# Mutating a minibinder against a Thalassobaculum receiver domain

The target is a response regulator receiver domain-containing protein from Thalassobaculum.

Target sequence: MTKICLVEDDPDLRENLAVVLGRADYDVRTASNGVHAIPMLLDWRPDMVVCDMLMPDGEGFEVLRSVQSTLPDTSFVMMSGAIGEVADVLEAARLLGADAILRKPFTPDELLETLARLRNQARTAVNVSAT

Starting minibinder: SISFAIHMLIFIGELLKDLAEEAAKKRPEMKKEIEKRFAELEEKLNKAISQLKEKKDKADKSKDPKEIKKLEKESGEILKQGIKDGTEFKNFLN

Here is the predicted structure of the unmutated complex.
Amino acid sequence: MTKICLVEDDPDLRENLAVVLGRADYDVRTASNGVHAIPMLLDWRPDMVVCDMLMPDGEGFEVLRSVQSTLPDTSFVMMSGAIGEVADVLEAARLLGADAILRKPFTPDELLETLARLRNQARTAVNVSAT
Amino acid sequence: SISFAIHMLIFIGELLKDLAEEAAKKRPEMKKEIEKRFAELEEKLNKAISQLKEKKDKADKSKDPKEIKKLEKESGEILKQGIKDGTEFKNFLN
């Protein structure tokens, strides 16, 4: 079962997204901020992090830094707001080393498609290495 | 939000500083050119961050939705240029 750490400070959105992910058979743990997320990441070592980059004081970028430095096999999905054009946001995700970005507002289907794509990429890489 | 743009450019600068230091260790013959190019990038990013902070302060004080939208659009263009500058530097390192 794929483990997901969801980091989102809006309690209603956090709960709604956790329900969506749970219904899709993900093992979900949530954090409301980076201070609580980072210890959870180090202890639980999720397969994926879905993180709101709109959290105050750049906390989402600190979560990204922690994943990049300590969890090389963990995929990072940025949730971002509407600033700039879609192409610019995608270029930023590539530059920052995020594995995907979801620009708010997004639908539950968009979230699940993104995660399924990343899960399939990880499964394919493991199979190639095992042969 | 303008705050998101500010934090993104700060993080880009920090990430690329680390990558520049790693690249200079791997290719000591390129160290001075890498340092020169990073200093140029850092100056551009610091200017962009300063401009974004001014626009954020104005947007936070404004009650005019049209003014806020204009400031956000201008901030998006500043962010776009900062991402482009960072990407060009990262490509130079490769």

All structures and outcomes here are computed rather than measured, so read any effect on binding as a prediction.

## Step 1: Phe4

With asparagine in place of the binder's Phe4, the design ranks lower than the start, which remains the current lead. From helix 1, the phenyl ring lies against target Met53, Leu54, Phe61, Ser80 and Ile83. Asparagine keeps only Leu54, and binder Met8 also loses target Ala92. The small amide probably gives up too much nonpolar contact here, with no hydrogen bond in return.

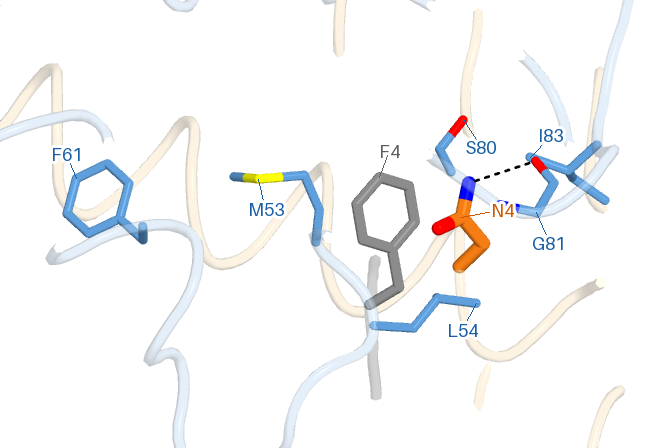
Asparagine (new, orange) in place of Phe4 (old, gray), with target residues including Leu54, Phe61 and Ile83 in blue. Here and below, any dashes link polar atoms that lie close in one sampled model; the text follows the consensus of the predictions, so the two can differ.

## Step 2: Leu15

Isoleucine in place of Leu15 ranks about level with the current lead and is not kept. This helix 1 residue holds on to target Leu96 and adds Arg65. Meanwhile, binder Phe11 loses target Leu64 and Leu96, and binder Lys90 loses its hydrogen bond to the target's Leu95 backbone. Gains and losses may simply cancel.

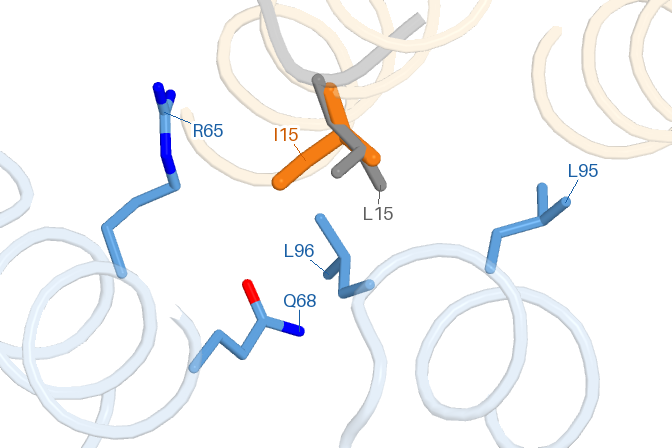
Isoleucine in place of Leu15, beside target Arg65, Gln68, Leu95 and Leu96.

## Step 3: Glu14

Tryptophan in place of Glu14 underperforms in silico and is dropped. The helix 1 glutamate forms a salt bridge with target Arg65, whereas the indole finds no lasting partner. Binder Phe11 again loses target Leu64 and Leu96. Giving up a charge pair for so little is a plausible cost.

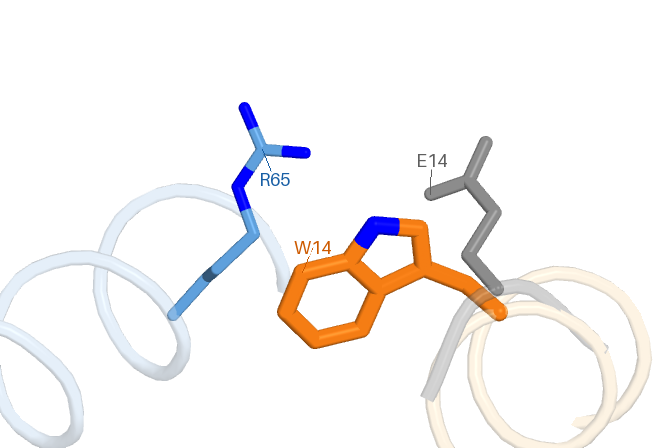
Tryptophan in place of Glu14, with target Arg65.

## Step 4: Phe11

Putting isoleucine in place of Phe11 ranks lower, so the starting design stays. The helix 1 ring spans target Phe61, Leu64, Arg65 and Leu96, while isoleucine reaches only Phe61 and Leu96. In this arrangement, the smaller side chain seems to leave part of the patch uncovered.

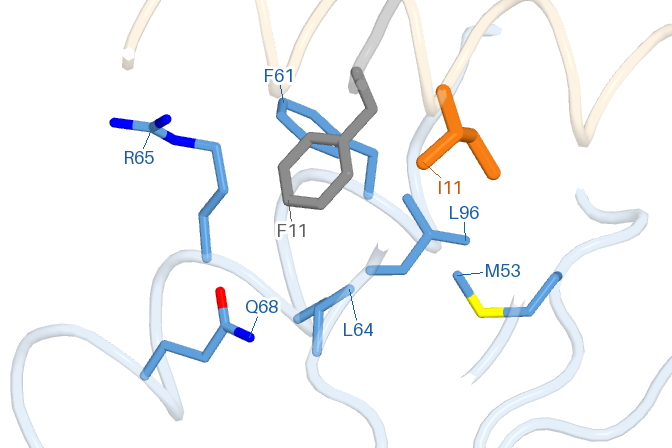
Isoleucine in place of Phe11, near target Phe61, Leu64, Arg65 and Leu96.

## Step 5: His7, Glu14 and Leu15

Lysine in place of His7, arginine in place of Glu14 and tyrosine in place of Leu15 together outperform the start in silico, and this becomes the current lead.

All three sit on helix 1. His7 rests against target Asp57, Gly58 and Phe61, whereas lysine only grazes Leu54, Met55 and Phe61. Arg14 gives up the salt bridge and just brushes target Arg65. Tyr15 keeps target Leu96 and adds Arg65, whose long side chain suits an aromatic neighbor.

Elsewhere, binder Ser1 gains a backbone-to-backbone hydrogen bond with target Ala82, and binder Leu16 meets target Leu95. Binder Phe4 leaves target Met53 and Phe61, and binder Thr87 loses its hydrogen bond to target Glu91. The helix appears to settle differently, but no single mutation can take the credit.

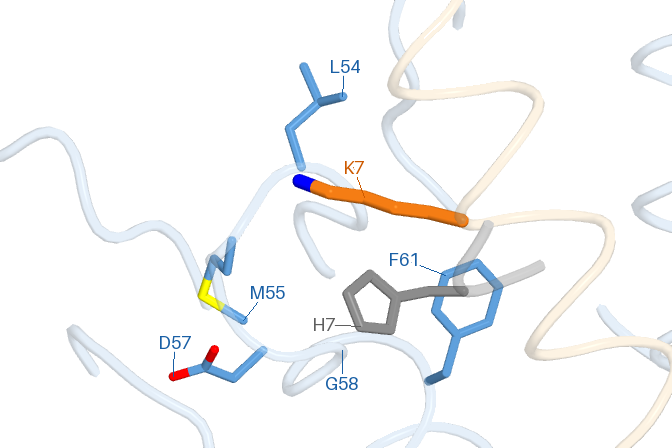
Lysine in place of His7, with target Leu54, Met55, Asp57, Gly58 and Phe61.

## Step 6: Gly86

Lysine in place of Gly86 ranks far lower and is discarded. The glycine, on helix 3, lightly touches target Leu95. The variant cannot be placed reliably on the target, so its contacts are unknown. One reading is that a long, charged side chain has no room so close to that leucine.

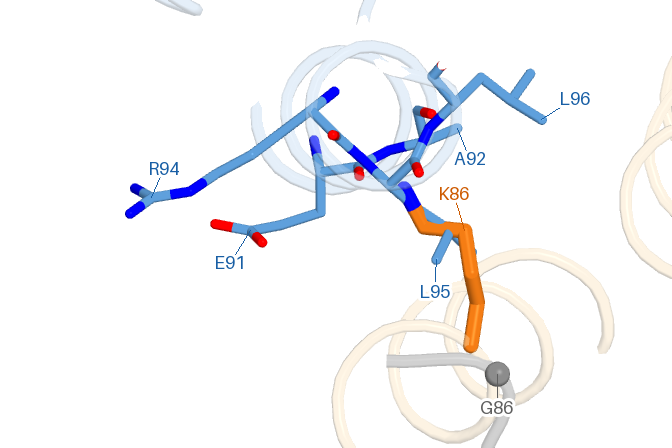
Lysine in place of Gly86, laid onto the earlier design's pose near target Glu91, Arg94 and Leu95.

## Step 7: Ala5

The design with tryptophan in place of Ala5 underperforms in silico, leaving the current lead unchanged. The helix 1 alanine skims target Ile83, and tryptophan makes no consistent contact. Binder Lys7 gains a salt bridge to target Asp57, but binder Ser1 loses its bond to target Ala82. The added bulk may unseat the start of the helix.

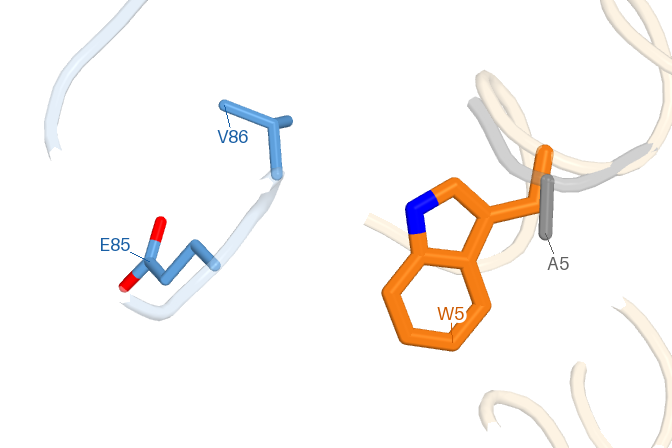
Tryptophan in place of Ala5, with the old binder laid onto the new pose near target Glu85 and Val86.

## Step 8: Met8, Tyr15 and Lys26

Threonine in place of Met8, leucine in place of Tyr15 and leucine in place of Lys26 rank lower as a set and are not kept. On helix 1, Met8 nestles against target Phe61, Ala92 and Leu96, while the shorter, more polar threonine scarcely reaches Phe61 and Ala92. Leu15 loses target Arg65, and position 26 has no regular partner either way. Thinner packing at 8 and 15 is the likely cause, though their shares cannot be separated.

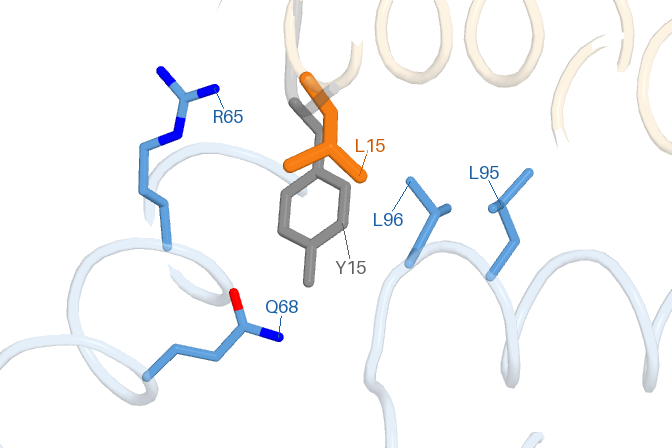
Leucine in place of Tyr15, beside target Arg65, Gln68, Leu95 and Leu96.

## Step 9: Asp18, Ile83 and Gly86

Combining glutamate in place of Asp18, valine in place of the binder's Ile83 and alanine in place of Gly86 underperforms in silico, and none is carried forward. On helix 1, residue 18 still pairs with target Arg65. On helix 3, residue 83 still meets target Glu91 and Ala92, and residue 86 still grazes Leu95. Binder Leu16 does lose target Leu95, but the contacts offer little explanation.

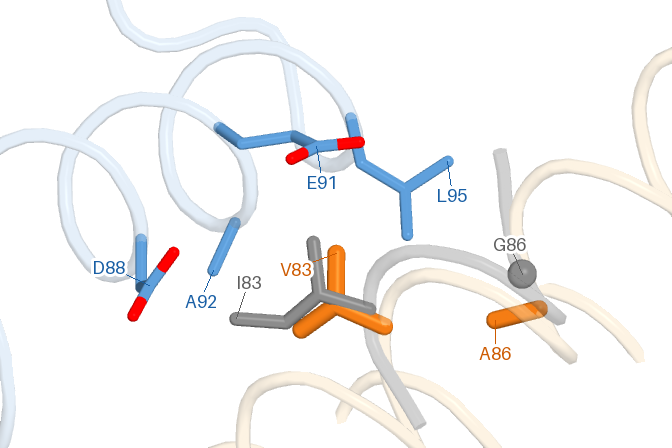
Valine in place of binder Ile83 and alanine in place of Gly86, facing target Asp88, Glu91, Ala92 and Leu95.

## Step 10: Ser1, Ile2 and Leu79

With tyrosine in place of Ser1, valine in place of Ile2 and valine in place of Leu79, the design ranks far lower and is dropped. The N-terminal residue loses its backbone hydrogen bond to target Ala82 and merely brushes target Ile83. That isoleucine is touched lightly by Ile2 on helix 1 and firmly by Leu79 on helix 3, yet neither valine holds it. Together, the mutations seem to loosen the modeled grip on this target loop.

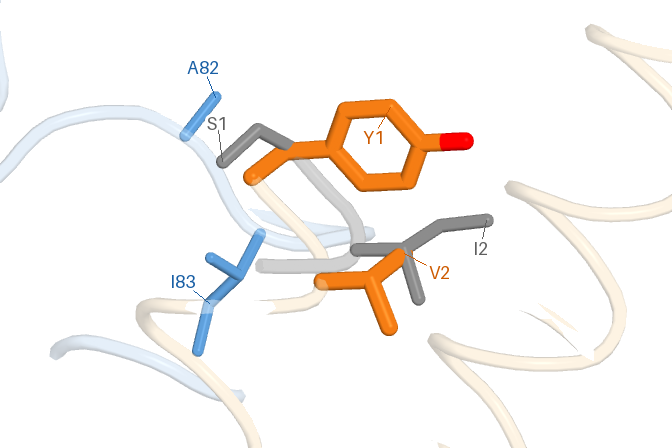
Tyrosine in place of Ser1 and valine in place of Ile2, with target Ala82 and Ile83.

## Step 11: Ile2

Methionine in place of Ile2 leaves the ranking essentially unchanged, and the current lead stays. A glancing contact with target Ile83 disappears, suggesting that this side chain contributes little to the interface.

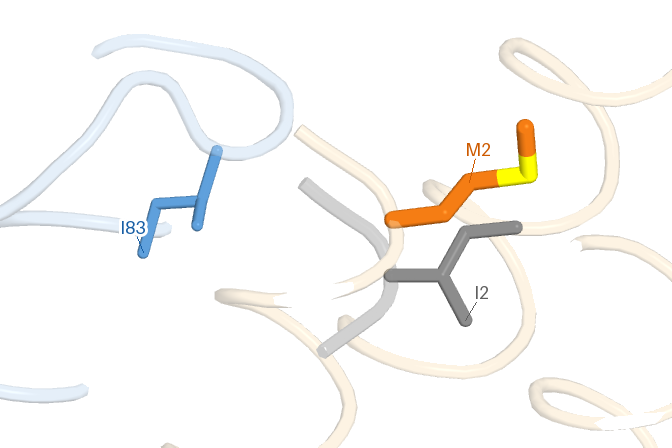
Methionine in place of Ile2, near target Ile83.

## Step 12: Phe4

Asparagine in place of Phe4 outperforms the current lead in silico and replaces it. In this background, the ring contacts target Leu54, Ser80 and Ile83. Asparagine keeps Leu54 and Ile83 and hydrogen-bonds to the target's Ala82 backbone. Binder Met8 also gains target Ile83, and binder Tyr15 gains target Leu95.

The same mutation ranks lower in step 1. Since step 5, however, Phe4 no longer reaches target Met53 or Phe61. There is probably less packing to lose, and the amide now finds a backbone partner.

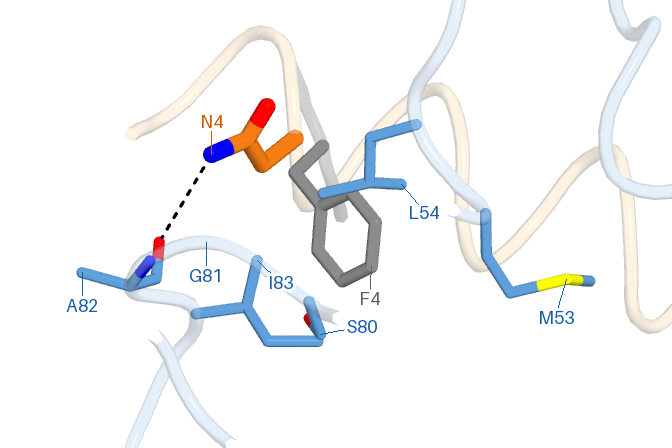
Asparagine in place of Phe4, among target Leu54, Ser80, Ala82 and Ile83.

## Step 13: Asn4, Tyr15 and Lys90

Phenylalanine in place of Asn4, phenylalanine in place of Tyr15 and glutamine in place of Lys90 rank far lower together and are discarded. Phe4 adds contact with target Ser80 and Gly81 but forfeits the Ala82 hydrogen bond. Phe15 keeps target Phe61 and Leu96 while losing Arg65 and Leu95. On helix 3, Gln90 preserves the bond to the target's Leu95 backbone, so suspicion falls on positions 4 and 15, although neither is isolated.

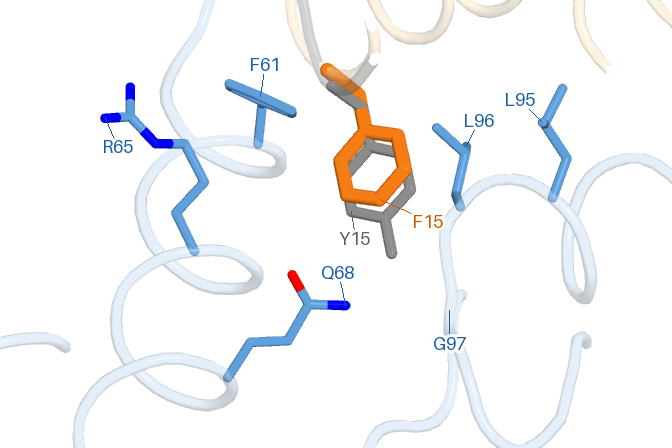
Phenylalanine in place of Tyr15, with target Phe61, Arg65, Leu95 and Leu96.

## Step 14: Lys80

Isoleucine in place of Lys80 underperforms in silico, so lysine stays. Either side chain reaches from helix 3 to target Asp88, but in the variant binder Ile83 loses that aspartate and binder Lys7 loses a hydrogen bond to the target's Leu54 backbone. Lysine's positive charge may suit the acidic neighbor better, even without a salt bridge.

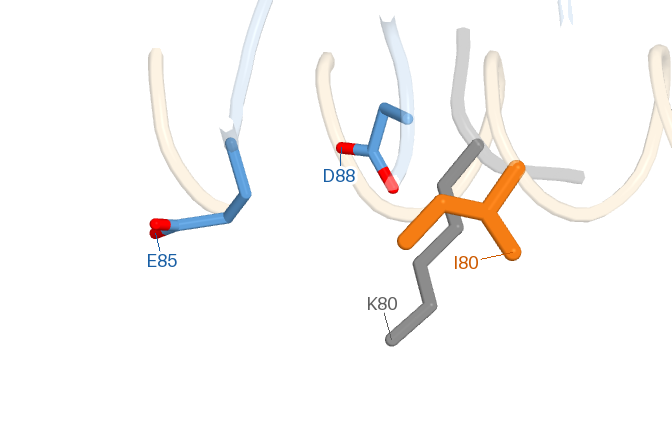
Isoleucine in place of Lys80, near target Glu85 and Asp88.

## Step 15: Thr87

Leucine in place of Thr87 ranks on a par with the current lead and is not adopted. A faint touch from helix 3 on target Leu95 becomes proper packing, while binder Lys7 loses its bond to target Leu54. The extra nonpolar contact brings no evident net benefit.

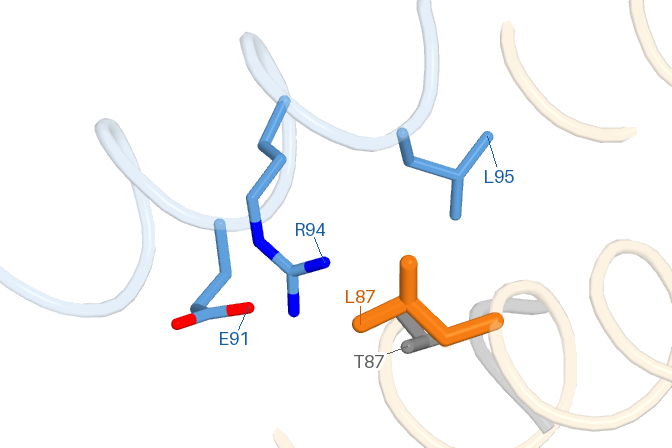
Leucine in place of Thr87, beside target Glu91, Arg94 and Leu95.

## Step 16: Asn4, Arg14 and Lys63

A variant with tyrosine in place of Asn4, methionine in place of Arg14 and threonine in place of Lys63 underperforms heavily in silico and is set aside. Tyr4 adds target Ser80 and Gly81 but lacks the Ala82 hydrogen bond, and the contacts that binder Met8 and Tyr15 gain in step 12 vanish. Met14 still meets target Phe61, and loop residue 63 has no lasting contact in either form. The parallel with step 13 implicates the ring at position 4, though losing the arginine's charge could also matter.

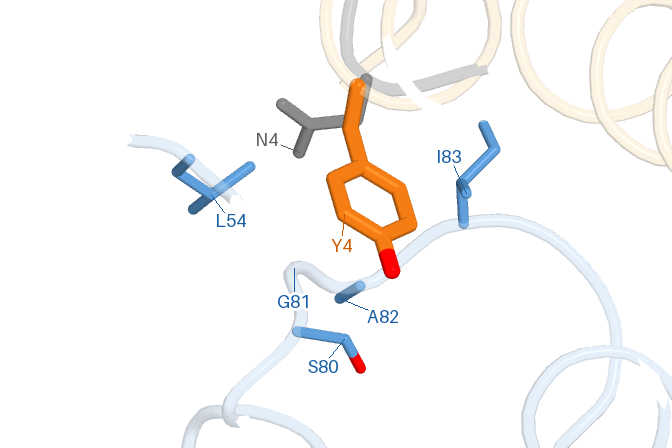
Tyrosine in place of Asn4, with target Leu54, Ser80, Gly81, Ala82 and Ile83.

## Step 17: Tyr15

Isoleucine in place of Tyr15 ranks lower, and tyrosine is retained. Isoleucine still contacts target Phe61, Arg65 and Leu96 but misses Leu95. Binder Leu16 also loses Leu95, and binder Asn4 and Lys90 lose their hydrogen bonds to the target backbone. This mutation isolates the value of tyrosine, whose reach may help seat both helices.

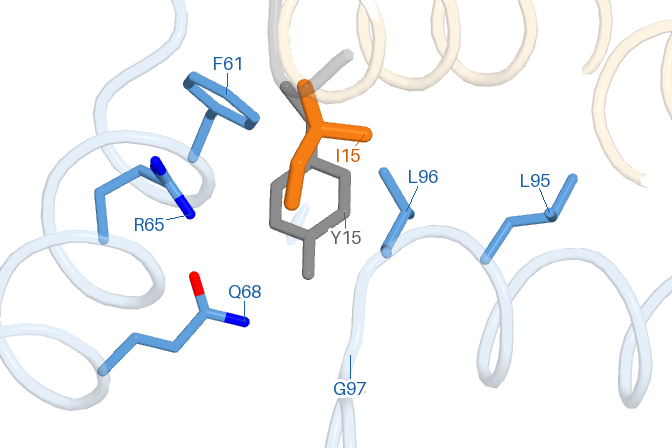
Isoleucine in place of Tyr15, near target Phe61, Arg65, Leu95 and Leu96.

## Step 18: Phe11

With isoleucine in place of Phe11, the design ranks higher and becomes the current lead. The ring here lies against target Met53, Gly58 and Phe61. Isoleucine trades Gly58 for Leu96, a more hydrophobic partner. Binder Lys7 loses its bond to target Leu54, but a potentially repulsive approach between binder Glu77 and target Glu85 also disappears. Unlike in step 4, the ring has no contact with target Leu64 or Arg65 to give up, which may explain the reversal.

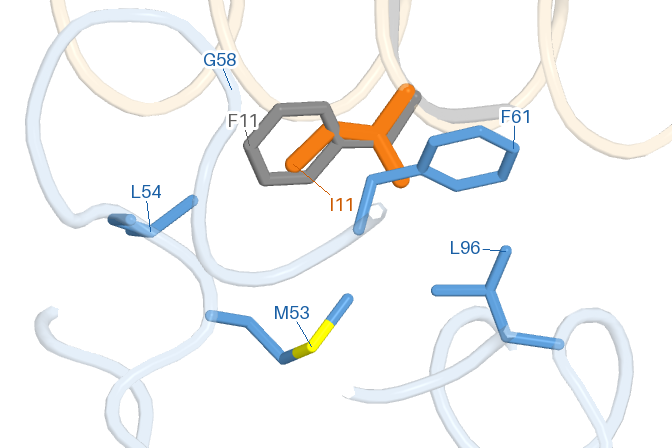
Isoleucine in place of Phe11, among target Met53, Gly58, Phe61 and Leu96.

## What the predictions favor

The best design comes from step 18 and ranks far higher than the start, with a confidently predicted interface. It carries Asn4, Lys7, Ile11, Arg14 and Tyr15.

Final sequence: SISNAIKMLIIIGRYLKDLAEEAAKKRPEMKKEIEKRFAELEEKLNKAISQLKEKKDKADKSKDPKEIKKLEKESGEILKQGIKDGTEFKNFLN

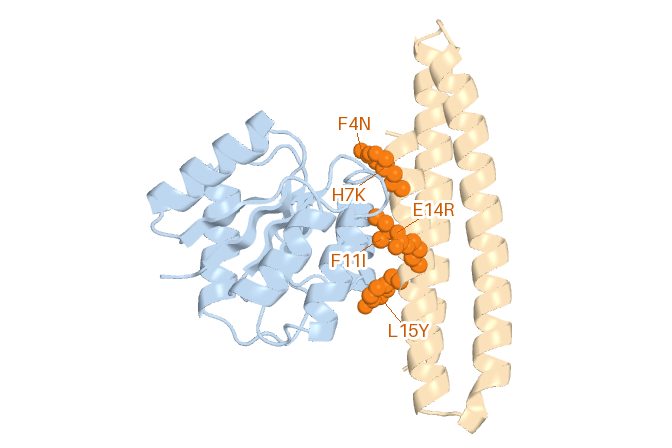
The whole final complex, with the target pale blue, the binder pale orange and side chains that differ from the start as orange spheres.

The predictions favor a largely nonpolar center on helix 1. Binder Met8, Ile11, Ile12 and Leu16 together cover target Met53, Phe61, Ile83, Ala92, Leu95 and Leu96. Tyrosine is preferred at 15, where it spans target Phe61, Arg65, Leu95 and Leu96 and hydrogen-bonds to the Leu96 backbone.

Polar contacts surround that center. The binder's Ser1 backbone and Asn4 bond to the backbone of target Ala82, and binder Lys90 to that of target Leu95. Binder Asp18 and Glu22 pair with target Arg65, and binder Arg14 with target Glu62. On helix 3, the favored design sets Leu79 against target Ile83, Lys80 beside target Asp88, and its own Ile83 over target Asp88, Glu91 and Ala92.

The predictions disfavor lysine at 86, tryptophan at 5 or 14, isoleucine at 80, and combinations that shorten Met8 or Leu79. Positions 4 and 11 depend on context: phenylalanine is preferred at both in the starting design, but with Lys7, Arg14 and Tyr15 present, the predictions favor a small amide at 4 and then a branched aliphatic side chain at 11.